# Reading a Nanobody Interface on a HicA Family Toxin

The target is a HicA family toxin from Betaproteobacteria, the toxin half of a type II toxin-antitoxin system; the sequence shown may be one domain of it. HicA toxins typically act by cleaving RNA.

Target sequence: MRFRVINTTVEVGMSNKHLHLLQSIYRDPPSANIHWREIESLLVHLGASIEAAHGSRFRIVLNKVEVFLHHPHNSSTCPKQEIKQIREFLAHAGVTLSSYEAGL

The binder is a nanobody, a single antibody domain that reaches its target mainly through three loops, CDR1, CDR2 and CDR3. Residues are numbered sequentially along each chain shown.

Starting nanobody: EVQLVESGGGLVQAGESLRLSCAASGSLSDAILVGWYRQPPGKQREGVAAIFLDGDIEYAESVKGRFAISKANAKNTVYLQMNSLRPEDTAVYYCKVTRDFREYWGQGTQVTVSS

Here is the predicted structure of the unmutated complex.
Amino acid sequence: MRFRVINTTVEVGMSNKHLHLLQSIYRDPPSANIHWREIESLLVHLGASIEAAHGSRFRIVLNKVEVFLHHPHNSSTCPKQEIKQIREFLAHAGVTLSSYEAGL
Amino acid sequence: EVQLVESGGGLVQAGESLRLSCAASGSLSDAILVGWYRQPPGKQREGVAAIFLDGDIEYAESVKGRFAISKANAKNTVYLQMNSLRPEDTAVYYCKVTRDFREYWGQGTQVTVSS
Repeated sequence: MRFRVINTTVEVGMSNKHLHLLQSIYRDPPSANIHWREIESLLVHLGASIEAAHGSRFRIVLNKVEVFLHHPHNSSTCPKQEIKQIREFLAHAGVTLSSYEAGL
Repeated sequence: EVQLVESGGGLVQAGESLRLSCAASGSLSDAILVGWYRQPPGKQREGVAAIFLDGDIEYAESVKGRFAISKANAKNTVYLQMNSLRPEDTAVYYCKVTRDFREYWGQGTQVTVSS
């Protein structure tokens, strides 16, 4: 159900907040001060599933693509290394600036 | 850790209404998603309705105009008003909450709609 925001239609609510976040993730270098809650909001809005894994890791699945992210317990800000992992994951799952903007 | 308990399911005739409730053991005010999912007999679980943290609400096409999701933060409760019920709405209905990169699910409540 959530997959339809990116792949097929403008009927599902498109968010400028999430577009700006995608722009921040895809910048080189990525923007500083991207928060984990912003990333969670984006992933959930895209229809990703989220499962806890062992350690401080989380398994995220979107469009049959998976990634394991490490979320430090006492940090609200996502490190640049994790942002690069998220960027690669989103690209593999078909979520790019061009595909997101085409769905607007 | 959030525990979710659904209630309000039952057996009804086509065209009737039901209201489902999902009581949460913790606050829902900052949940990334609160929503309802259902599993029809012999089918995979599917999304029905969701409220996102940013206030967006989404419905499955098959329920638009008939179902309404709402949230009462003061009561830590999410609701699903189901109007004009059809036999194909027969399913186990589950409440879901997403927060802190975790998904929490209730145990489900059965809704059976007879013709």

Every structure and outcome here is computed by a prediction model; no assay has measured any of them.

The site combines a helix and neighbouring strands of the target. The helix offers Trp36, Arg37, Ile39, Glu40, Val44 and His45; the strands add Ile50, Phe58 and Ile60, with His71 close by in a loop. It is a greasy patch with charged residues among it. In the starting nanobody, Phe101 of CDR3 sits in the middle of that patch, while Ile32, Leu33 and Phe52 cover Val44.

Each design below is compared with the parent sequence, meaning the best nanobody so far.

## Leu53 to Asp with Phe101 to Tyr

Q: Would Leu53 to Asp plus Phe101 to Tyr hurt how this binder sticks to the target?

A: Yes, it's predicted to hurt, and badly, so the parent sequence stays. In the parent, Leu53 (CDR2) only grazes target Arg37, while Phe101 (CDR3) packs against Trp36, Ile39, Glu40, Ile50, Phe58, Ile60 and His71, and its backbone hydrogen-bonds to Glu40. With both substitutions the model finds no placement it trusts. Both new side chains are more polar, but the contacts don't show which one matters.

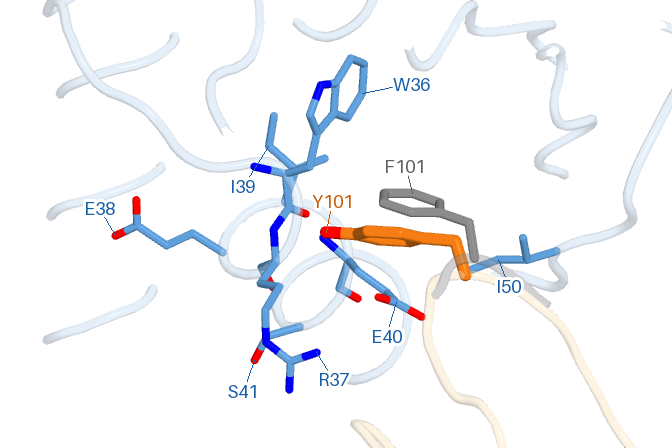
Phe101 to Tyr laid onto the earlier pose, near target Trp36, Arg37, Glu40 and Ile50; old side chain gray, new one orange, target residues blue. Only one of the repeated predictions is pictured each time, with dashes for its possible hydrogen bonds; only those that persist from model to model count as bonds in the text.

## Phe101 to Ile with Glu103 to Asp

Q: Is the variant with Phe101 to Ile and Glu103 to Asp predicted to be the better binder here?

A: No, predicted much worse, and the parent sequence is kept. Phe101 fills the greasy patch, and the side chain of Glu103 (CDR3) packs on target Ile50 and hydrogen-bonds to its backbone. The new pair leaves no dependable pose. Ile lacks an aromatic ring and Asp is shorter than Glu, so both contacts are plausibly weakened.

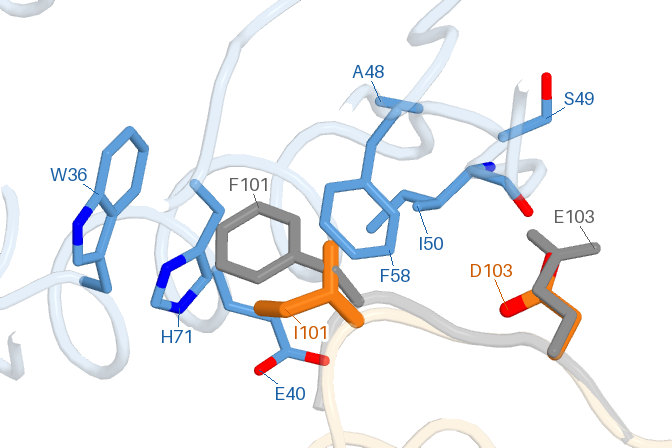
Phe101 to Ile and Glu103 to Asp laid onto the earlier pose, with target Trp36, Glu40, Ile50, Phe58 and His71.

## Phe52 to Leu with Phe101 to Leu

Q: Say we engineered Phe52 to Leu and Phe101 to Leu into the binder. Gain, loss, or no real change in binding?

A: Loss, and a large one by prediction; the parent sequence stands. Phe52 (CDR2) packs on target Val44 and His45, and Phe101 covers the patch from Trp36 to His71. Neither contact survives in a pose the model is sure of. Leu is greasy but not aromatic, so losing two rings at once is a likely cause.

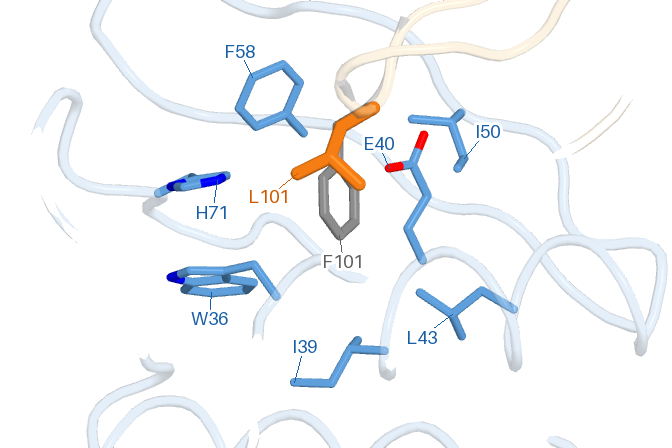
Phe101 to Leu laid onto the earlier pose, with target Trp36, Ile39, Glu40, Ile50, Phe58 and His71.

## Thr98 to Phe with Glu103 to Trp

Q: What happens to binding of the target when the binder carries Thr98 to Phe and Glu103 to Trp?

A: Binding probably deteriorates sharply, and the parent sequence is unchanged. Thr98 (CDR3) is a small side chain against target Val44, and Glu103 holds Ile50. The model cannot place the new version reliably. Both replacements are much bulkier, so crowding is a reasonable guess.

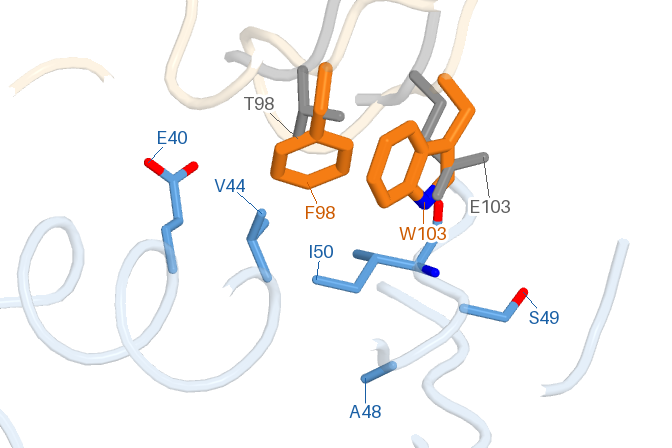
Thr98 to Phe and Glu103 to Trp, with target Glu40, Val44, Ser49 and Ile50.

## Ile32 to Val with Phe101 to Ser

Q: Would Ile32 to Val together with Phe101 to Ser hurt binding to the target?

A: Yes, a severe loss is predicted, and the parent sequence remains. Ile32 (CDR1) packs on target Glu40 and Val44, beside the Phe101 patch. The new pair yields no trustworthy pose. Ser is small and polar, so it probably cannot fill the space Phe101 occupies.

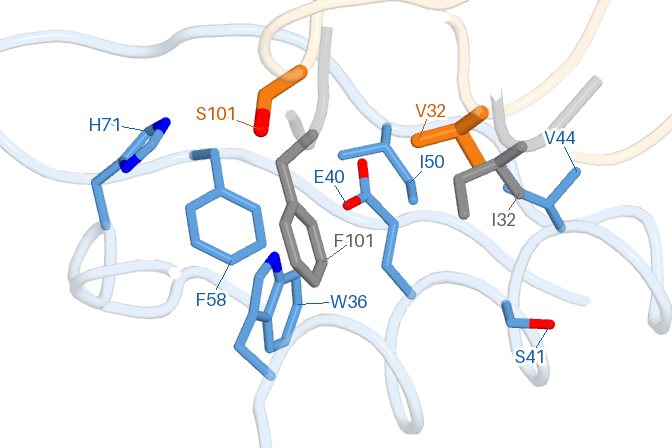
Ile32 to Val and Phe101 to Ser, with target Trp36, Glu40, Val44, Ile50, Phe58 and His71.

## Ile32 to Leu with Phe101 to Tyr

Q: Is the variant carrying Ile32 to Leu and Phe101 to Tyr the better binder, by prediction?

A: No, predicted much worse; the parent sequence carries on. Ile32 touches target Glu40 and Val44, and Phe101 covers the greasy patch. Both contacts drop out of any confident picture. Leu is as greasy as Ile and Tyr keeps an aromatic ring, so the contacts alone don't explain so large a fall.

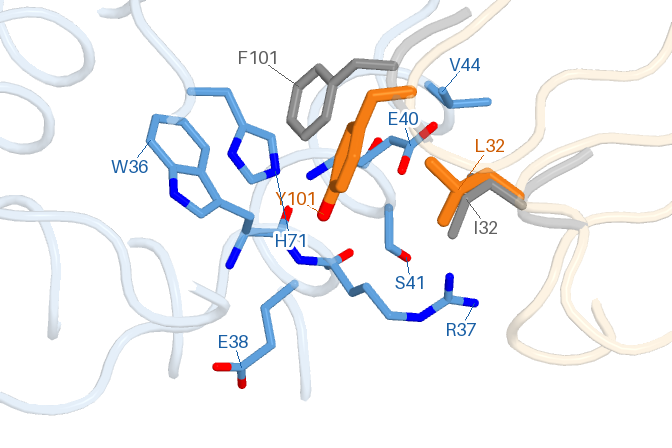
Phe101 to Tyr and Ile32 to Leu laid onto the earlier pose, with target Trp36, Arg37, Glu40, Val44 and His71.

## Asp30 to Glu with Phe101 to Asp

Q: Suppose the binder takes Asp30 to Glu and Phe101 to Asp. Gain, loss, or no real change?

A: Loss, predicted to be large, so the parent sequence holds. Asp30 (CDR1) uses its backbone to hydrogen-bond to target Arg37, and Phe101 sits among greasy residues. No firm pose emerges with the new pair. A negative charge at 101 suits neither that greasy surface nor nearby Glu40, which is the likelier problem.

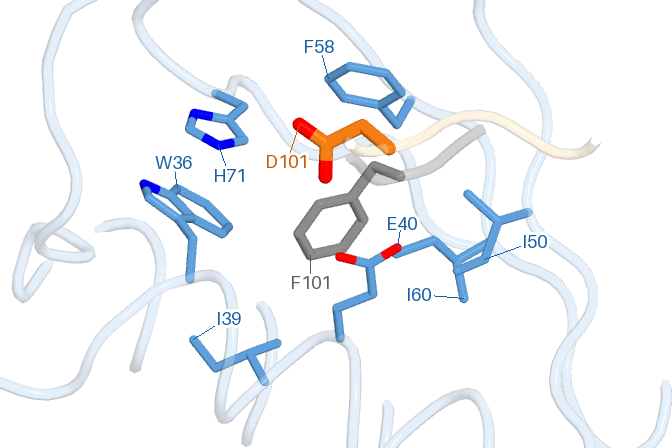
Phe101 to Asp laid onto the earlier pose, with target Trp36, Ile39, Glu40, Ile50, Phe58, Ile60 and His71.

## Asp54 to Asn with Tyr59 to Leu

Q: What becomes of binding when the binder carries Asp54 to Asn and Tyr59 to Leu?

A: Binding probably deteriorates a great deal, and the parent sequence is retained. Asp54 (CDR2) makes only light contact with target His18 and His45, and Tyr59 (CDR2) has no steady target contact. Even so, the model loses confidence in the pose. Such thin contacts don't account for the size of the drop.

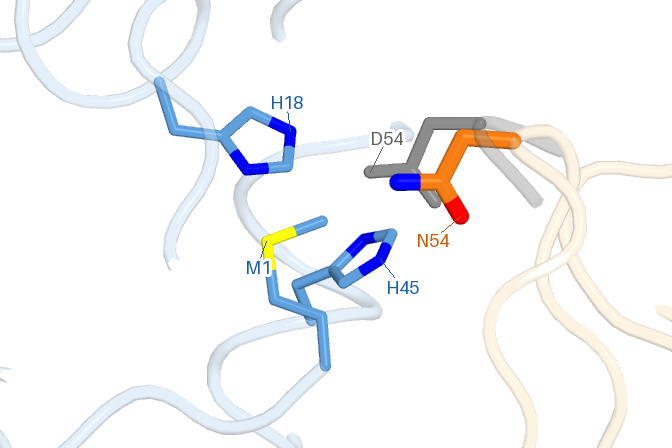
Asp54 to Asn, with target Met1, His18 and His45.

## Asp54 to Glu with Phe101 to Tyr

Q: Would Asp54 to Glu plus Phe101 to Tyr hurt how this binder sticks to the target?

A: No, it should help, actually; this design is predicted better and becomes the new parent sequence. Glu54 now forms a salt bridge with target Lys17 and a hydrogen bond to Ser41, where Asp54 made only light contact. Tyr101 gives up packing on Ile39 and Ile60 but keeps Trp36, Glu40, Ile50, Phe58 and His71, and its side chain adds hydrogen bonds to the backbones of Trp36 and Glu40. Glu's extra length probably helps it reach Lys17. Tyr101 fares badly in two earlier pairings, so the credit belongs to the pair.

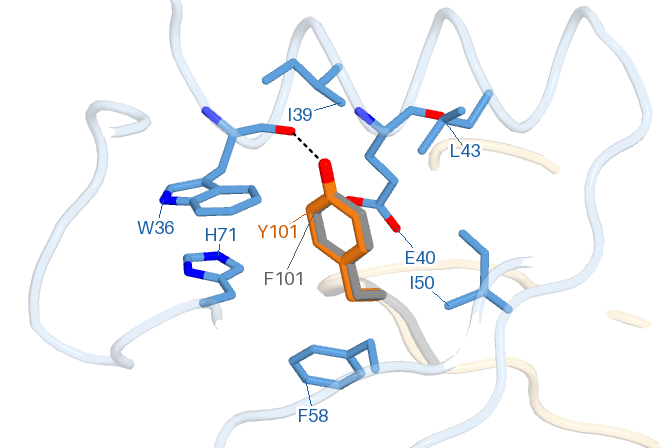
Phe101 to Tyr, with target Trp36, Ile39, Glu40, Ile50, Phe58 and His71.

## Phe52 to Gln with Tyr101 to His

Q: Is the variant with Phe52 to Gln and Tyr101 to His predicted to be the better binder here?

A: No, predicted much worse, and the parent sequence stays. Phe52 packs on target Val44 and His45; Tyr101 combines ring packing with hydrogen bonds to the backbones of Trp36 and Glu40. The replacements give no settled pose. Gln is polar where Phe met greasy Val44, and His is smaller than Tyr, so both exchanges look unfavorable.

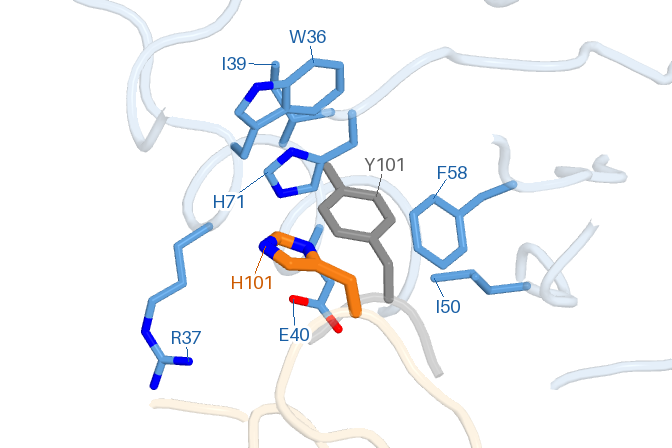
Tyr101 to His laid onto the earlier pose, with target Trp36, Glu40, Ile50, Phe58 and His71.

## Ile32 to Leu with Leu33 to Val

Q: Say Ile32 to Leu and Leu33 to Val go into the binder. Gain, loss, or no real change in binding?

A: Loss, again a large predicted one; the parent sequence is untouched. Ile32 now packs on target Arg37, Glu40, Ser41 and Val44, and Leu33 (CDR1) on Val44. The variant has no pose worth trusting. All these side chains are greasy, so only shape and size differ, and the contacts don't say why that costs so much.

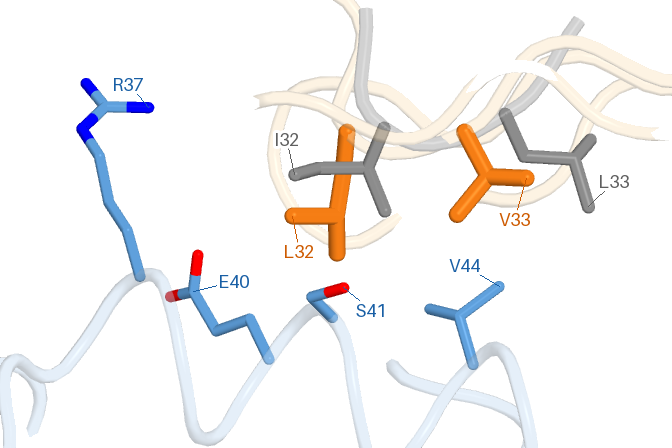
Ile32 to Leu and Leu33 to Val, with target Arg37, Glu40, Ser41 and Val44.

## Tyr59 to Phe with Lys96 to Met

Q: What happens to binding of the target when the binder carries Tyr59 to Phe and Lys96 to Met?

A: Binding probably deteriorates heavily, and the parent sequence is kept. Tyr59 merely brushes target Phe3, and Lys96 (CDR3) has no steady target contact. The predicted pose still becomes unreliable, and nothing in these contacts explains it.

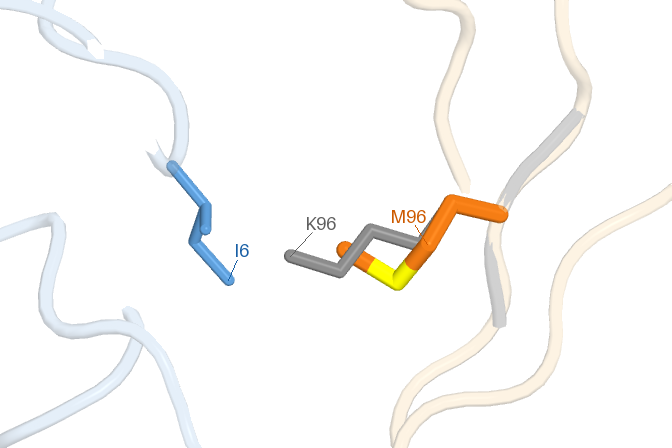
Lys96 to Met laid onto the earlier pose, with target Ile6.

## Leu53 to Tyr with Asp56 to Ser

Q: Would Leu53 to Tyr and Asp56 to Ser hurt binding?

A: Yes, it's predicted to hurt, though less drastically than a lost pose would suggest; the parent sequence stays. Tyr53 now packs on target Arg37, which Leu53 only grazed. Meanwhile Asp56 (CDR2) gives up its hydrogen bond to His45, and Ser56 is left with a faint touch. Ser is smaller and uncharged, so the new packing probably doesn't repay that loss.

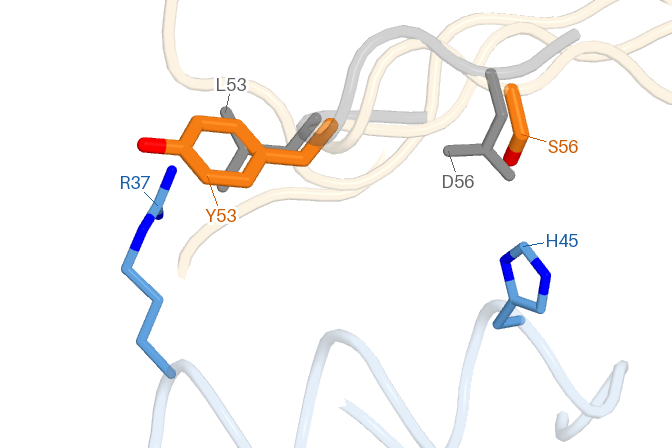
Leu53 to Tyr and Asp56 to Ser, with target Arg37 and His45.

## Glu54 to Thr with Thr98 to Ser

Q: Is the variant with Glu54 to Thr and Thr98 to Ser the better binder, by prediction?

A: No, predicted much worse, so the parent sequence remains. Glu54 bridges to target Lys17 and hydrogen-bonds to Ser41, while Thr98 lightly touches Glu40, Val44 and Ile50. No confident arrangement is left. Thr has no charge to pair with Lys17, a likely part of the loss.

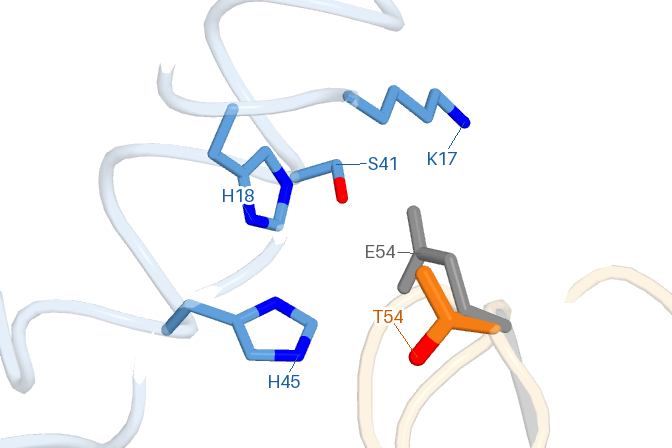
Glu54 to Thr laid onto the earlier pose, with target Lys17, His18, Ser41 and His45.

## Ile32 to Asn with Phe52 to Val

Q: Imagine Ile32 to Asn and Phe52 to Val in the binder. Gain, loss, or no real change?

A: Loss, and a large one is expected; the parent sequence holds. Ile32 and Phe52 both pack on target Val44, with Ile32 also against Arg37, Glu40 and Ser41, and Phe52 against His45. The pose becomes uncertain. Asn is polar and Val is smaller than Phe, so greasy cover over Val44 probably shrinks.

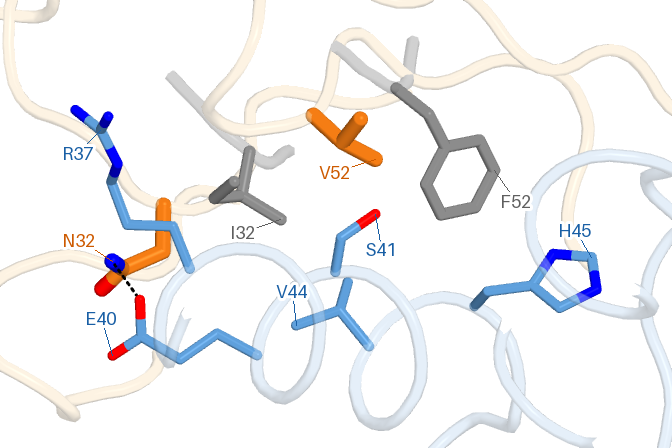
Ile32 to Asn and Phe52 to Val, with target Arg37, Glu40, Ser41, Val44 and His45.

## Asp56 to Gln with Arg99 to Lys

Q: What happens to binding when the binder carries Asp56 to Gln and Arg99 to Lys?

A: Binding probably deteriorates strongly, and the parent sequence is unchanged. Asp56 hydrogen-bonds to target His45, and Arg99 (CDR3) lightly touches Glu40. Neither contact can be placed with confidence afterwards. Gln is longer and uncharged, which may spoil the fit at His45; Lys at least keeps Arg's positive charge.

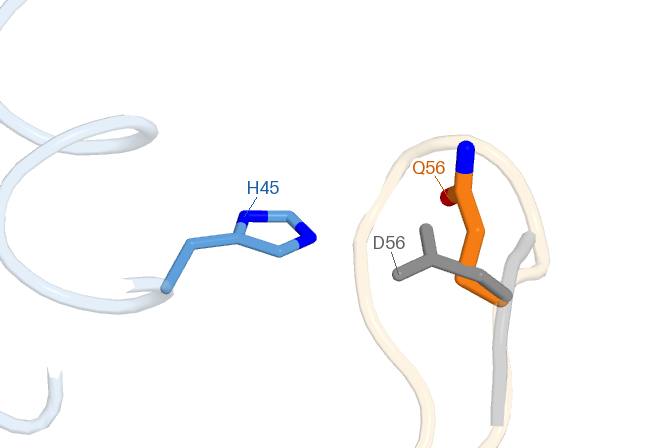
Asp56 to Gln laid onto the earlier pose, with target His45.

## Asp30 to Arg with Lys96 to Phe

Q: Would Asp30 to Arg plus Lys96 to Phe hurt how this binder sticks to the target?

A: Yes, a steep loss is predicted, and the parent sequence stays. Asp30 hydrogen-bonds to target Arg37 through its backbone, and Lys96 has no steady target contact. The model can't settle the new variant. Arg puts a positive charge near Arg37, so repulsion may contribute.

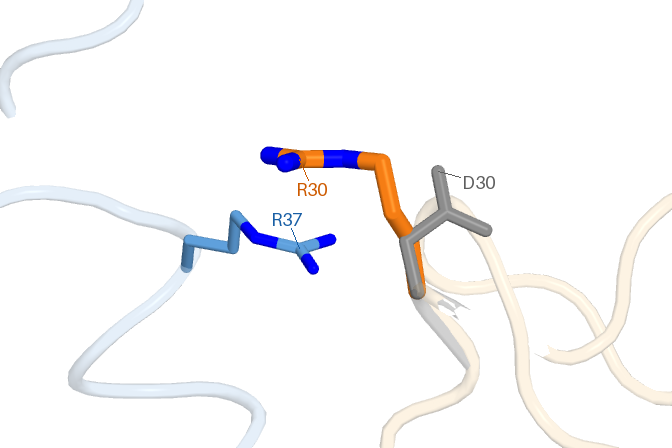
Asp30 to Arg laid onto the earlier pose, with target Arg37.

## Tyr59 to Lys with Lys96 to Tyr

Q: Is the variant with Tyr59 to Lys and Lys96 to Tyr predicted to be the better binder here?

A: No, predicted much worse; the parent sequence is retained. Tyr59 has its slight touch on target Phe3, and Lys96 has nothing steady. Confidence in the pose disappears all the same, for reasons the contacts don't reveal.

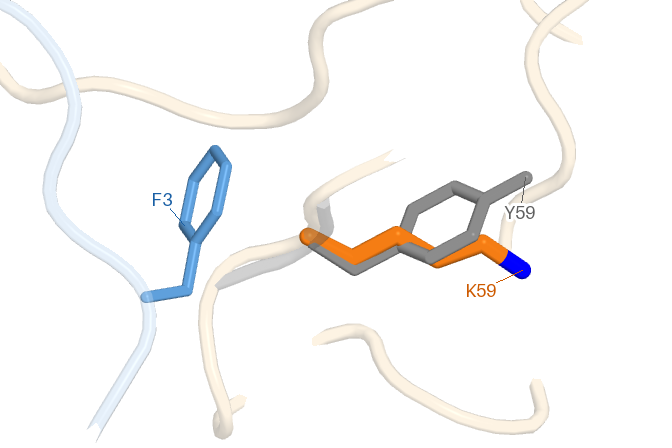
Tyr59 to Lys laid onto the earlier pose, with target Phe3.

## Ile32 to Val with Leu53 to Asp

Q: Say we engineered Ile32 to Val and Leu53 to Asp into the binder. Gain, loss, or no real change in binding?

A: Gain, by prediction, and this design becomes the parent sequence. Asp53 forms a salt bridge with target Arg37 and a hydrogen bond to Ser41, where Leu53 only grazed Arg37. Val32 keeps its packing on Arg37, Glu40 and Val44 but lets go of Ser41. Glu54 trades its hydrogen bond to Ser41 for one to Ser15. Opposite charges at 53 and Arg37 are the likeliest benefit, though the two substitutions are not separated.

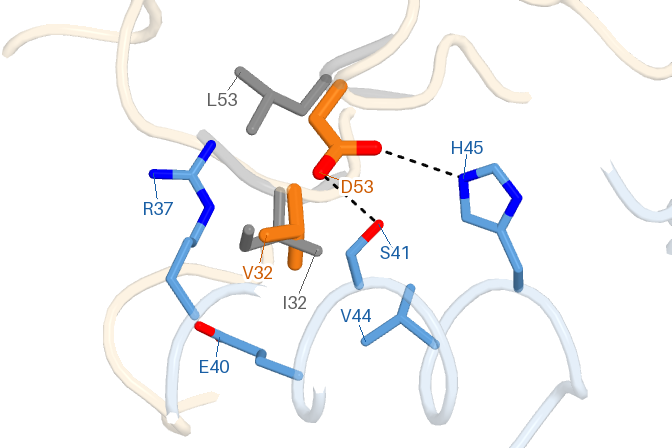
Ile32 to Val and Leu53 to Asp, with target Arg37, Glu40, Ser41, Val44 and His45.

## The Best Design

The last parent sequence is the best overall, predicted far better than the starting nanobody and with a confident interface. It carries Ile32 to Val, Leu53 to Asp, Asp54 to Glu and Phe101 to Tyr.

Final nanobody: EVQLVESGGGLVQAGESLRLSCAASGSLSDAVLVGWYRQPPGKQREGVAAIFDEGDIEYAESVKGRFAISKANAKNTVYLQMNSLRPEDTAVYYCKVTRDYREYWGQGTQVTVSS

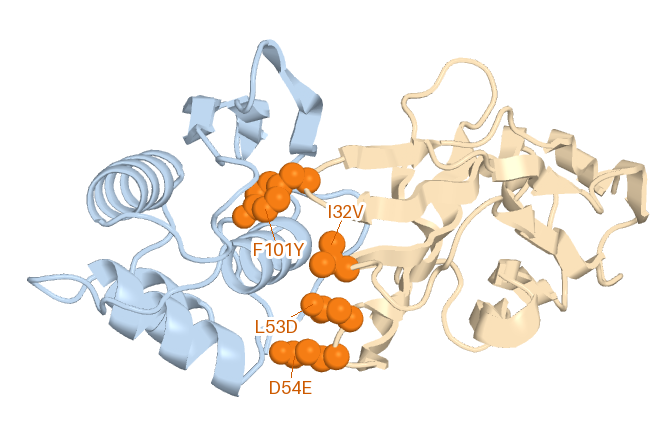
The whole final complex, target pale blue and binder pale orange, with the side chains that differ from the start as orange spheres.

## What This Target Wants from a Binder

The predictions favor an aromatic side chain at position 101, set against target Trp36, Ile50, Phe58 and His71. Phe serves in the start and Tyr in the final design, but Tyr succeeds only in some company. Ile, Leu, Ser, Asp and His all appear in failed pairs, so avoiding them is sensible, if not proven one by one.

Around target Val44, they favor greasy cover: Val or Ile at 32, Leu at 33 and Phe at 52. Leu or Asn at 32, and Leu, Gln or Val at 52, occur only in losing pairs.

In CDR2, acidic side chains suit this site. Asp53 pairs with target Arg37, Glu54 reaches polar or basic neighbours, and Asp56 is best left alone, since both pairs that change it lose. In CDR3, Glu103 is worth keeping for its hold on Ile50; Asp and Trp there both come in failed pairs.

Caution also applies at 30, 59, 96 and 98, where every pair tried is predicted to lose, even though 59 and 96 barely meet the target. Because substitutions arrive in twos, these remain leanings, and a side chain that fails in one pairing may still work in another.